Mutating a nanobody against a Lactobacillaceae N-acetyltransferase

The target is an N-acetyltransferase from Lactobacillaceae, or possibly one domain of it: MLVKYRKDYEKVAMGLLSFIPDFKDLIHLQTEMQWYQSTEDHQLLLWRQGDGDFCGIIGIEVGSDFILLHHDSLSPEERTAANQYQMLDELAALYPKQRVMGTLEMAPIIGAWERNRDKQPTTTNHH

The starting nanobody, numbered sequentially along its chain, is: EVQLVESGGGLVQPGRSLTLSCAASGFTVSNYFMGWYRQAPGKQRELVALILEAATYYADSVKGRFTISRDNAKNSIYLQMNSLRPEDTALYYCAKAGGSLSLNSVSDVDYWGQGTQVTVSS

Here is the predicted structure of the unmutated complex.
Amino acid sequence: MLVKYRKDYEKVAMGLLSFIPDFKDLIHLQTEMQWYQSTEDHQLLLWRQGDGDFCGIIGIEVGSDFILLHHDSLSPEERTAANQYQMLDELAALYPKQRVMGTLEMAPIIGAWERNRDKQPTTTNHH
Amino acid sequence: EVQLVESGGGLVQPGRSLTLSCAASGFTVSNYFMGWYRQAPGKQRELVALILEAATYYADSVKGRFTISRDNAKNSIYLQMNSLRPEDTALYYCAKAGGSLSLNSVSDVDYWGQGTQVTVSS
């Protein structure tokens, strides 16, 4: 389940983002947290399974007809292809009128997710 | 009850190494900002290093010489101090930080250890 970032999630959000190589430096991570707080179009979404602890995070930029994925991280214990695809499926469901896209760095993850989604059975046949 | 117990301090010659340990009880270290601070005689307490999950911070005066690490199985953090200098002489404190973005603020520390003395002298 994706949950919008709140200030009281700051520590767990920073912890989940810290697994991204660019954010192994806390000064860089602190700067990026400020960027996500700079405008309503920059958002963090935390991910959890059921009533469990947050084990994933997505950083996005929201446009009128697109969602740009900037960051995507799962805790080491929950870092599986299935969890990755479920998290992105939930993102797409939150923004049904926007196309989910990735930055250059996120393109492999988006491509793998799209290939997997095209093979899944669904209850609807819309595109 | 939260407790932080430092160990590993001592008297060493310049250029030598020490490893400080901090054993935590009453909480899980991996869930928090954990850090090492130091206070030299006549000076203010200053941040040396912080760790949160995979991310770290080092003061400029110790970059490249000191390494903070965490052992989740032992619920402990460490400070590996290499190439020690007389200027590193201080009382070293383990700290549990509150989780604020104020990485350099002493006021954001929830709990302090008692400290372990490091003395670097020829």
């Amino acid at each position: 389940m994706l949950v919008k970032y709140r200030k009281d999630y700051e520590k767990v959000a920073m912890g989940l983002l810290s697994f991204i190589p660019d954010f192994k430096d806390l000064i860089h991570l602190q700067t990026e947290m400020q960027w996500y707080q700079s405008t309503e179009d920059h958002q963090l979404l935390l991910w959890r399974q059921g009533d469990g602890d947050f084990c994933g995070i997505i950083g996005i930029e929201v446009g009128s007809d697109f969602i740009l994925l900037h960051h995507d991280s799962l805790s080491p214990e929950e870092r599986t292809a299935a969890n990755q695809y479920q998290m992105l499926d939930e993102l797409a469901a939150l923004y049904p009128k926007q196309r989910v896209m990735g930055t250059l760095e996120m393109a492999p993850i988006i491509g793998a997710w799209e290939r997997n989604r095209d093979k899944q059975p669904t209850t609807t046949n819309h595109h | 009850e939260v407790q932080l117990v430092e160990s590993g301090g001592g008297l060493v010659q310049p250029g030598r190494s020490l490893t400080l340990s901090c054993a935590a009880s009453g909480f899980t270290v991996s869930n928090y900002f954990m850090g090492w601070y130091r206070q030299a005689p006549g000076k203010q307490r200053e941040l040396v290093a912080l760790i949160l999950e995979a991310a770290t911070y080092y003061a400029d005066s110790v970059k490249g010489r000191f390494t903070i690490s965490r052992d989740n199985a032992k619920n402990s953090i460490y400070l590996q101090m290499n190439s020690l200098r007389p200027e590193d002489t201080a009382l070293y404190y383990c700290a549990k930080a509150g989780g604020s973005l104020s990485l350099n603020s002493v006021s954001d520390v929830d709990y302090w250890g008692q400290g372990t003395q490091v003395t670097v002298s020829s």

All structures and binding changes here are computed predictions, and none has been measured.

Problem. In the starting binder, F33 of CDR1 rests against target M14 and L26, while T56 of CDR2 forms backbone-to-backbone hydrogen bonds with target K24 and L26. Do F33→L and T56→R together leave the predicted affinity intact?

Solution. No, predicted affinity increases, and this variant becomes the baseline. Binder L33 only grazes target L26, and R56 keeps the same hydrogen bonds, which need no particular side chain. A smaller residue at 33 may let the neighboring loops settle better, but neither mutation is tested alone.

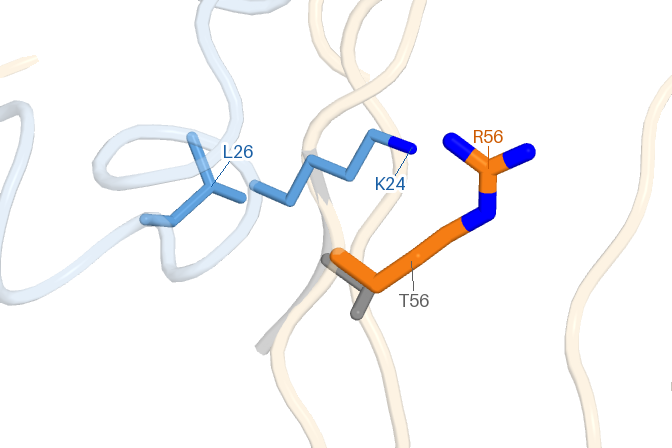
T56→R is shown with target K24 and L26, with the old side chain in gray, the new one in orange and target residues in blue. Here and below, any dashes link polar atoms that lie close in one sampled model; the discussion ignores those that don't recur across predictions.

Problem. Binder A55 in CDR2 sits against target K24 and L26. Were the binder to carry A55→F, how would it fare relative to the baseline?

Solution. Likely far worse, so the baseline stays. The binder can no longer be placed reliably on the target. A55 adjoins the hydrogen-bonded backbone of residue 56, and a ring in place of its methyl group probably forces the two chains apart.

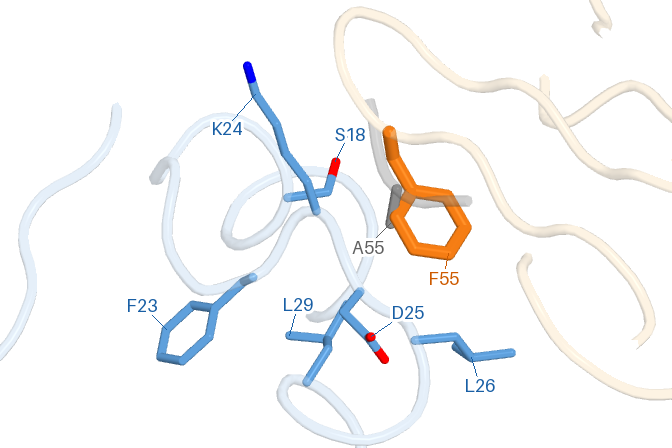
A55→F is shown among target S18, K24, L26 and their neighbors.

Problem. In CDR2, binder L52 contacts target M14, G15 and L26, and binder E53 contacts target G15 and F19. What would you expect L52→R with E53→V to do to the strength of binding, if anything?

Solution. Probably weaken it greatly, and neither mutation is kept. No dependable arrangement of the complex emerges. Burying a charged arginine against methionine and leucine is a plausible cause, though the branched valine may contribute.

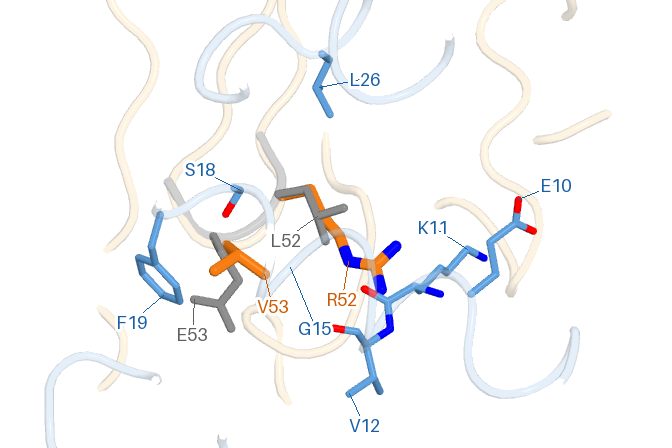
L52→R and E53→V are overlaid on the baseline's pose, near target K11, G15, F19 and L26.

Problem. Binder A97 in CDR3 makes only glancing contact with target K11. Does A97→D leave the predicted affinity unchanged?

Solution. No, predicted affinity rises, and D97 joins the baseline. The aspartate still only brushes target K11, while binder L101 gains a contact with target E10. A negative charge near the lysine may provide attraction at a distance or shift CDR3 favorably, although no salt bridge is seen.

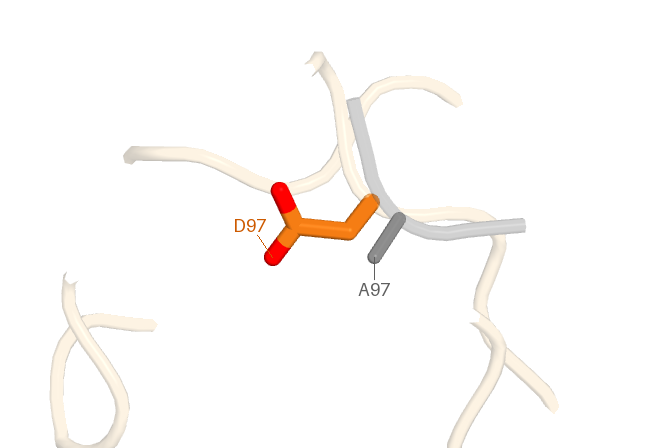
A97→D is shown with no target residue close enough to draw.

Problem. Binder L33 now lightly touches target K11 and L26, and binder R56 pairs its backbone with target K24 and L26. How would a binder carrying the reversions L33→F and R56→T fare against the baseline?

Solution. Likely far worse, so L33 and R56 stay. F33 presses against target K11, M14 and L26, T56 keeps the backbone bonds, and binder L52 picks up target G15. More contact evidently need not mean a better fit. Since the contacts at 56 are unchanged, the ring at 33 is the likelier cause, though the pair leaves this open.

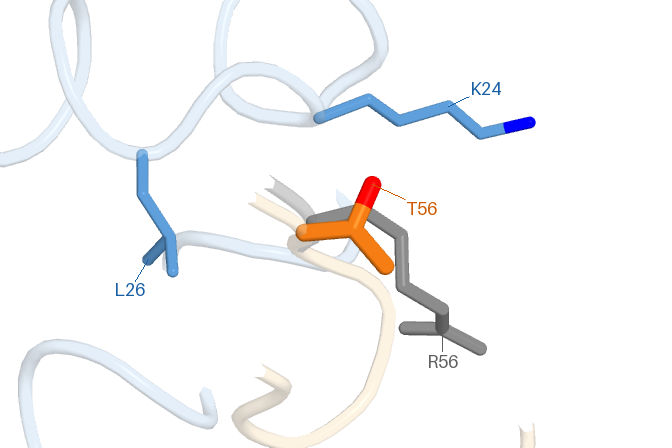
R56→T is shown beside target K24 and L26.

Problem. Binder L33 skims target K11 and L26, while L103 in the binder's CDR3 lies against target I27. What, if anything, should L33→F with L103→T do to binding?

Solution. Probably weaken it severely, and the baseline stands. The prediction finds no convincing placement for this variant. It restores the suspect ring and puts a short polar side chain opposite an isoleucine, and either change could hurt.

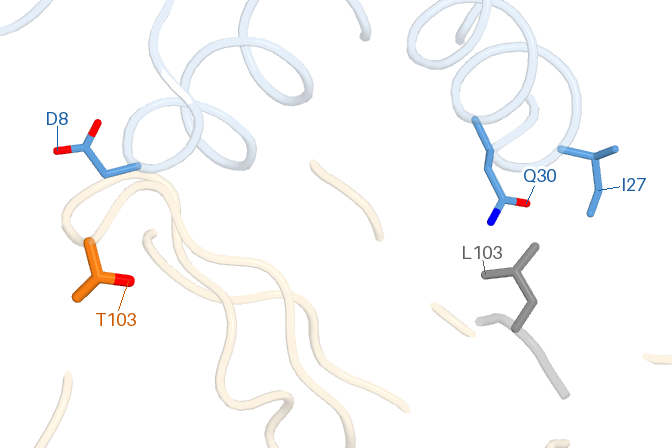
L103→T is overlaid on the baseline's pose, with target D8, I27 and Q30.

Problem. Binder N104 in CDR3 has no consistent contact with the target. Does N104→D leave the predicted affinity intact?

Solution. Yes, predicted affinity is about the same, and the baseline keeps N104. The aspartate does not engage the target either, which suggests that adding negative charge to CDR3 helps only in particular places.

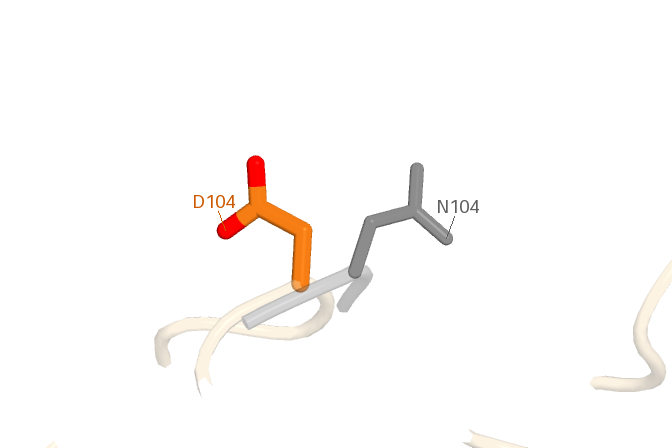
N104→D is shown without target residues, as none lies near enough.

Problem. Binder A55 meets target K24 and L26, and binder L103 meets target I27. Were the binder to carry A55→I and L103→F, how would it compare with the baseline?

Solution. Likely much worse, and both mutations are dropped. Its position on the target becomes uncertain. Both residues stay hydrophobic but grow, so crowding is a reasonable inference. The result with A55→F points toward position 55, without clearing F103.

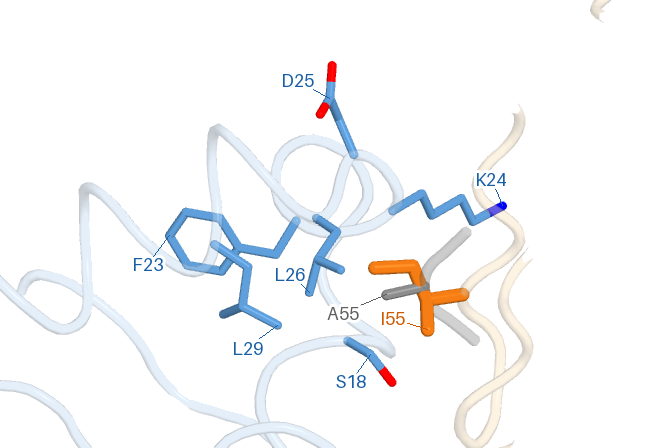
A55→I is shown with target S18, K24, L26 and nearby residues.

Problem. Binder A54 in CDR2 nestles against target S18 and F19 and makes a backbone hydrogen bond to S18. Binder D97 just reaches target K11. What would you expect A54→G with D97→N to do to binding strength?

Solution. Probably reduce it sharply, so the baseline is retained. G54 keeps the hydrogen bond but loses the packing against target S18 and F19. N97 still grazes target K11, and binder L52 gains target G15. The missing methyl group and the missing negative charge are both plausible costs.

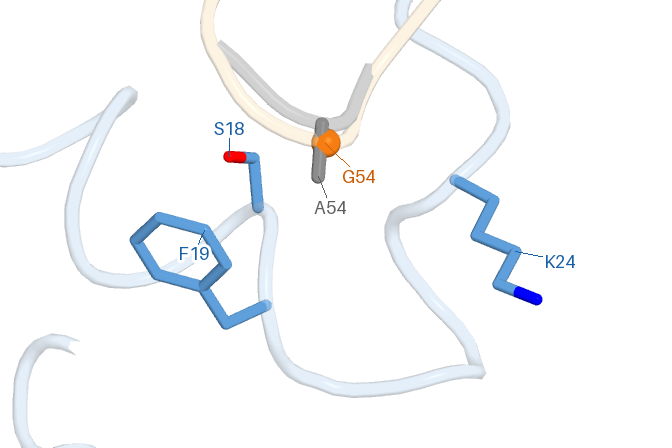
A54→G is shown with target S18, F19 and K24.

Problem. Binder A54 contacts target S18 and F19, and Y57, further along the binder's CDR2, lies across target L26 and I27. Does predicted affinity hold steady under A54→G and Y57→F?

Solution. No, predicted affinity drops steeply, and neither mutation is adopted. G54 again keeps its hydrogen bond to target S18 and loses its packing, whereas F57 retains the tyrosine's contacts. The shared glycine is the natural suspect, since it removes a methyl group and loosens the loop, but a role for the tyrosine hydroxyl cannot be excluded.

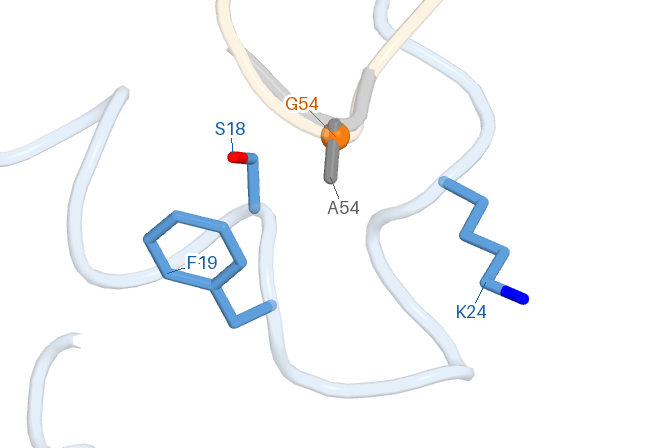
Target S18, F19 and K24 are drawn around A54→G.

Problem. Binder L52 leans on target M14 and L26, and binder Y57 on target L26 and I27. How would the binder fare with L52→I and Y57→R?

Solution. Likely far worse than the baseline, which stays. I52 contacts target K11 in place of M14 and L26, R57 still lies along target L26 and I27, and binder A54 gains target K24. Isoleucine branches closer to the backbone than leucine and may be the wrong shape for this hydrophobic patch. Arginine may also cover it less well than an aromatic ring.

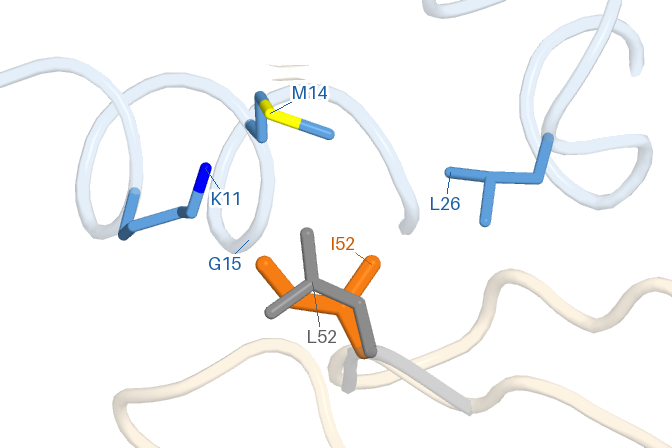
L52→I is shown with target K11, M14, G15 and L26.

Problem. Binder A54 touches target S18 and F19, with its backbone bonded to S18. What effect on binding, if any, would you expect from A54→Y?

Solution. Probably a large loss, so alanine remains. Y54 keeps the same partners and the hydrogen bond, so the contacts do not explain the result. Taken with the glycine variants, it suggests that alanine is close to the size this site accommodates best.

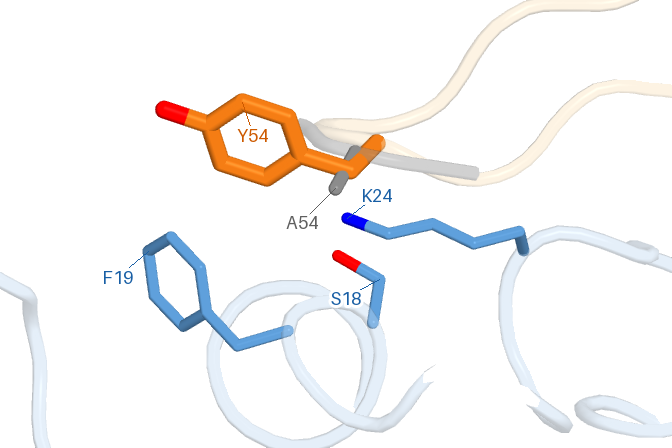
A54→Y is shown beside target S18, F19 and K24.

Problem. Binder L101 in CDR3 contacts target E10, M14 and Q30, and its backbone hydrogen-bonds to Q30. Does L101→F leave the predicted affinity intact?

Solution. Yes, predicted affinity is roughly unchanged, and the baseline keeps L101. F101 contacts target M14, L26 and Q30, giving up E10 and the hydrogen bond. New hydrophobic contact may offset those losses, and the position seems to have room for a ring.

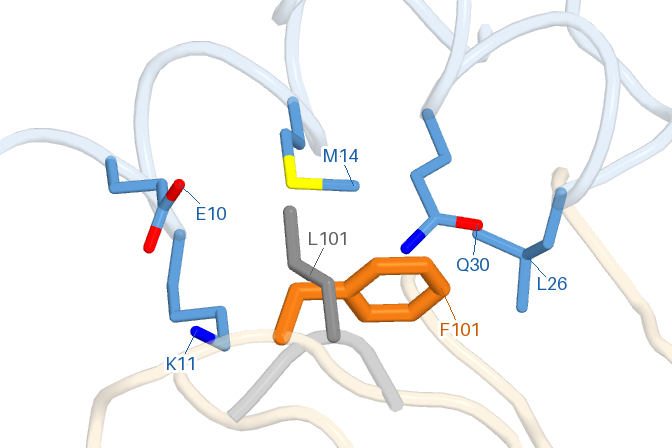
L101→F is shown among target E10, K11, M14, L26 and Q30.

Problem. Binder A55 is tucked against target K24 and L26. Were the binder to carry A55→K, how would it do relative to the baseline?

Solution. Likely far worse, and A55 is kept. No reliable binding geometry is predicted. Repulsion from target K24 could contribute, but aromatic, branched and charged replacements have all accompanied large losses, making lack of space the simpler explanation.

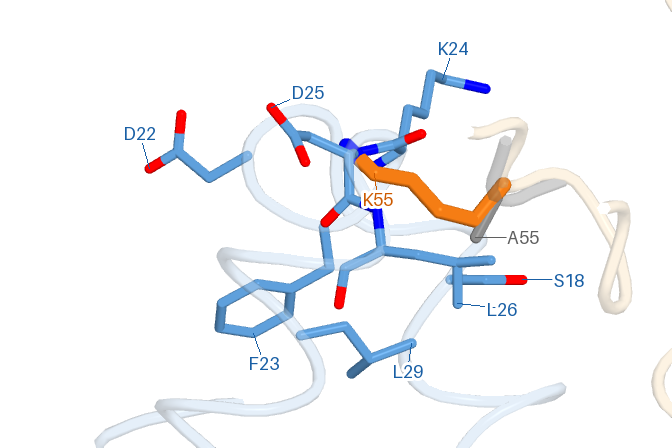
A55→K is overlaid on the baseline's pose, near target S18, K24, D25 and L26.

Problem. Binder L52 contacts target M14 and L26, while binder L101 contacts target E10, M14 and Q30 and hydrogen-bonds to Q30. What would you expect L52→F with L101→Q to do to binding?

Solution. Probably weaken it greatly, leaving the baseline as it is. The modelled complex is too uncertain to assign contacts. Both leucines help cover target M14, and a bulkier ring at one position or a polar amide at the other could spoil that fit.

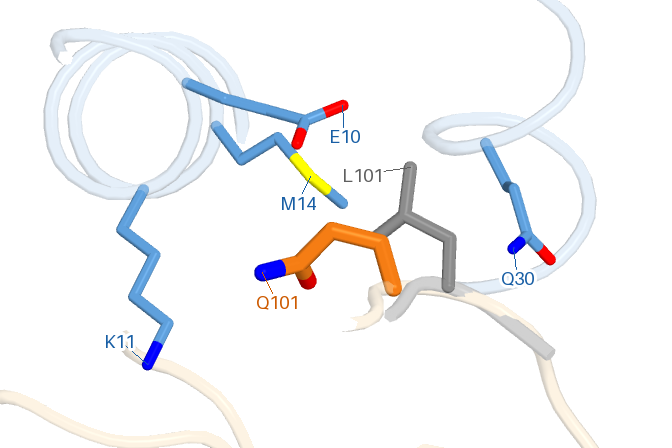
L101→Q is shown with target E10, K11, M14 and Q30.

Problem. Binder Y32 in CDR1 has no lasting target contact in the baseline, and binder R56 bonds through its backbone to target K24 and L26. Do Y32→K and R56→T leave the predicted affinity where it is?

Solution. No, predicted affinity increases, and both mutations enter the baseline. K32 makes no stable contact, T56 preserves the backbone bonds, and binder N31 now rests on target V12. A small rearrangement of CDR1 may help, but neither mutation can be credited alone. Threonine is evidently acceptable at 56 here, which strengthens the case against F33 in the earlier double reversion.

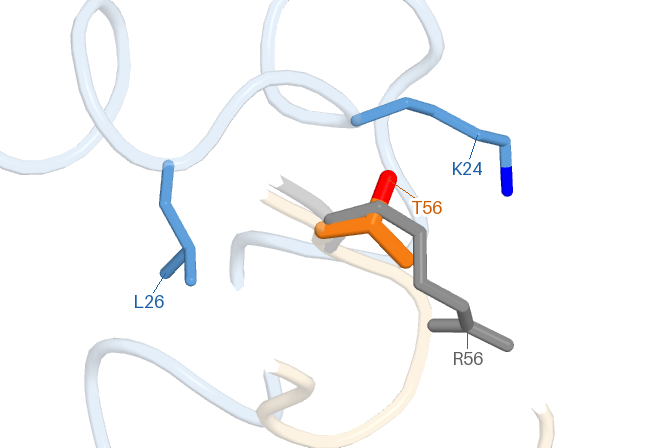
Target K24 and L26 are drawn next to R56→T.

Problem. Binder L33 now sits against target K11. How would a binder with L33→D fare relative to the baseline?

Solution. Likely far worse, so L33 stays. The variant has no well-defined position on the target. Although aspartate could in principle pair with the lysine, this site borders a hydrophobic patch, where stripping water from a short charged side chain may cost more than the attraction returns.

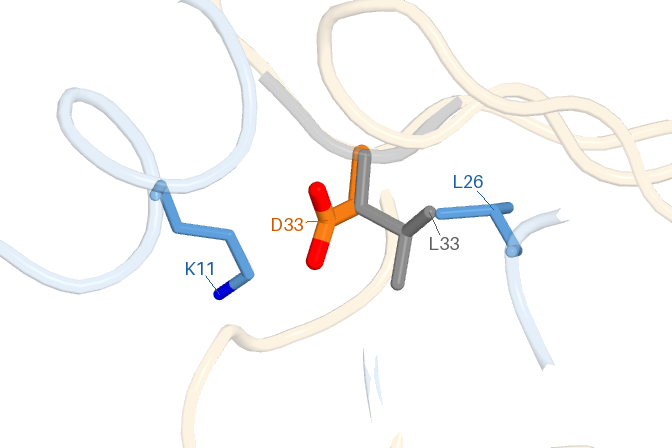
L33→D is overlaid on the baseline's pose, with target K11 and L26.

Problem. Binder L103 rests on target I27. What, if anything, would you expect L103→A to do to the strength of binding?

Solution. Probably weaken it, and L103 is retained. A103 loses steady contact with the target, although binder L52 gains target G15. Alanine appears too short to reach target I27, so this hydrophobic contact seems useful even though the complex still forms in the prediction.

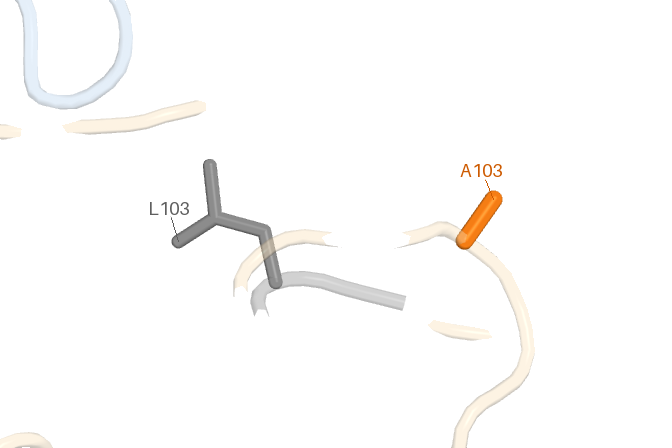
L103→A is shown with the baseline binder laid onto the variant's pose and no target residue near enough to draw.

The best design overall carries Y32→K, F33→L and A97→D, with position 56 back at its original threonine. It is predicted to bind far better than the starting nanobody, and its interface is modelled with confidence.

Its sequence is: EVQLVESGGGLVQPGRSLTLSCAASGFTVSNKLMGWYRQAPGKQRELVALILEAATYYADSVKGRFTISRDNAKNSIYLQMNSLRPEDTALYYCAKDGGSLSLNSVSDVDYWGQGTQVTVSS

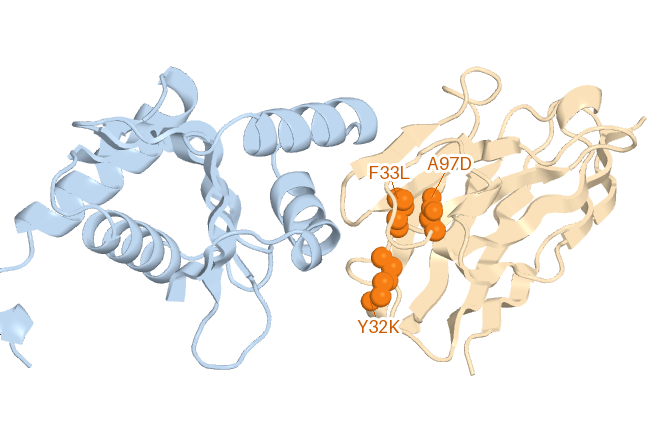
The whole final complex is shown with the target in pale blue, the binder in pale orange and the side chains that differ from the start as orange spheres.

The predictions favor a binder whose CDR2 fits closely against the target's helical M14, G15, S18 and F19 and the stretch from K24 to I27. That means leucine at binder 52 to cover target M14 and L26, and alanine at both 54 and 55. Binder 56 bonds through its backbone to target K24 and L26 with either threonine or arginine. Binder E53, against target G15, and Y57, over target L26 and I27, are best retained, though each is changed only alongside another mutation.

Around this core, the predictions favor leucine at binder 33 and aspartate at 97, near target K11, which in the final complex also hydrogen-bonds to the backbone of binder G98 and G99. Binder 101 suits leucine or phenylalanine against target M14, and binder 103 suits a leucine that reaches target I27. Lysine is acceptable at binder 32, as is asparagine or aspartate at 104. The changes to avoid in the binder are added bulk at 54 or 55, aspartate at 33 and shortening at 103, along with, on the evidence of paired mutations, glycine at 54, phenylalanine at 33 and replacing the leucine at 52.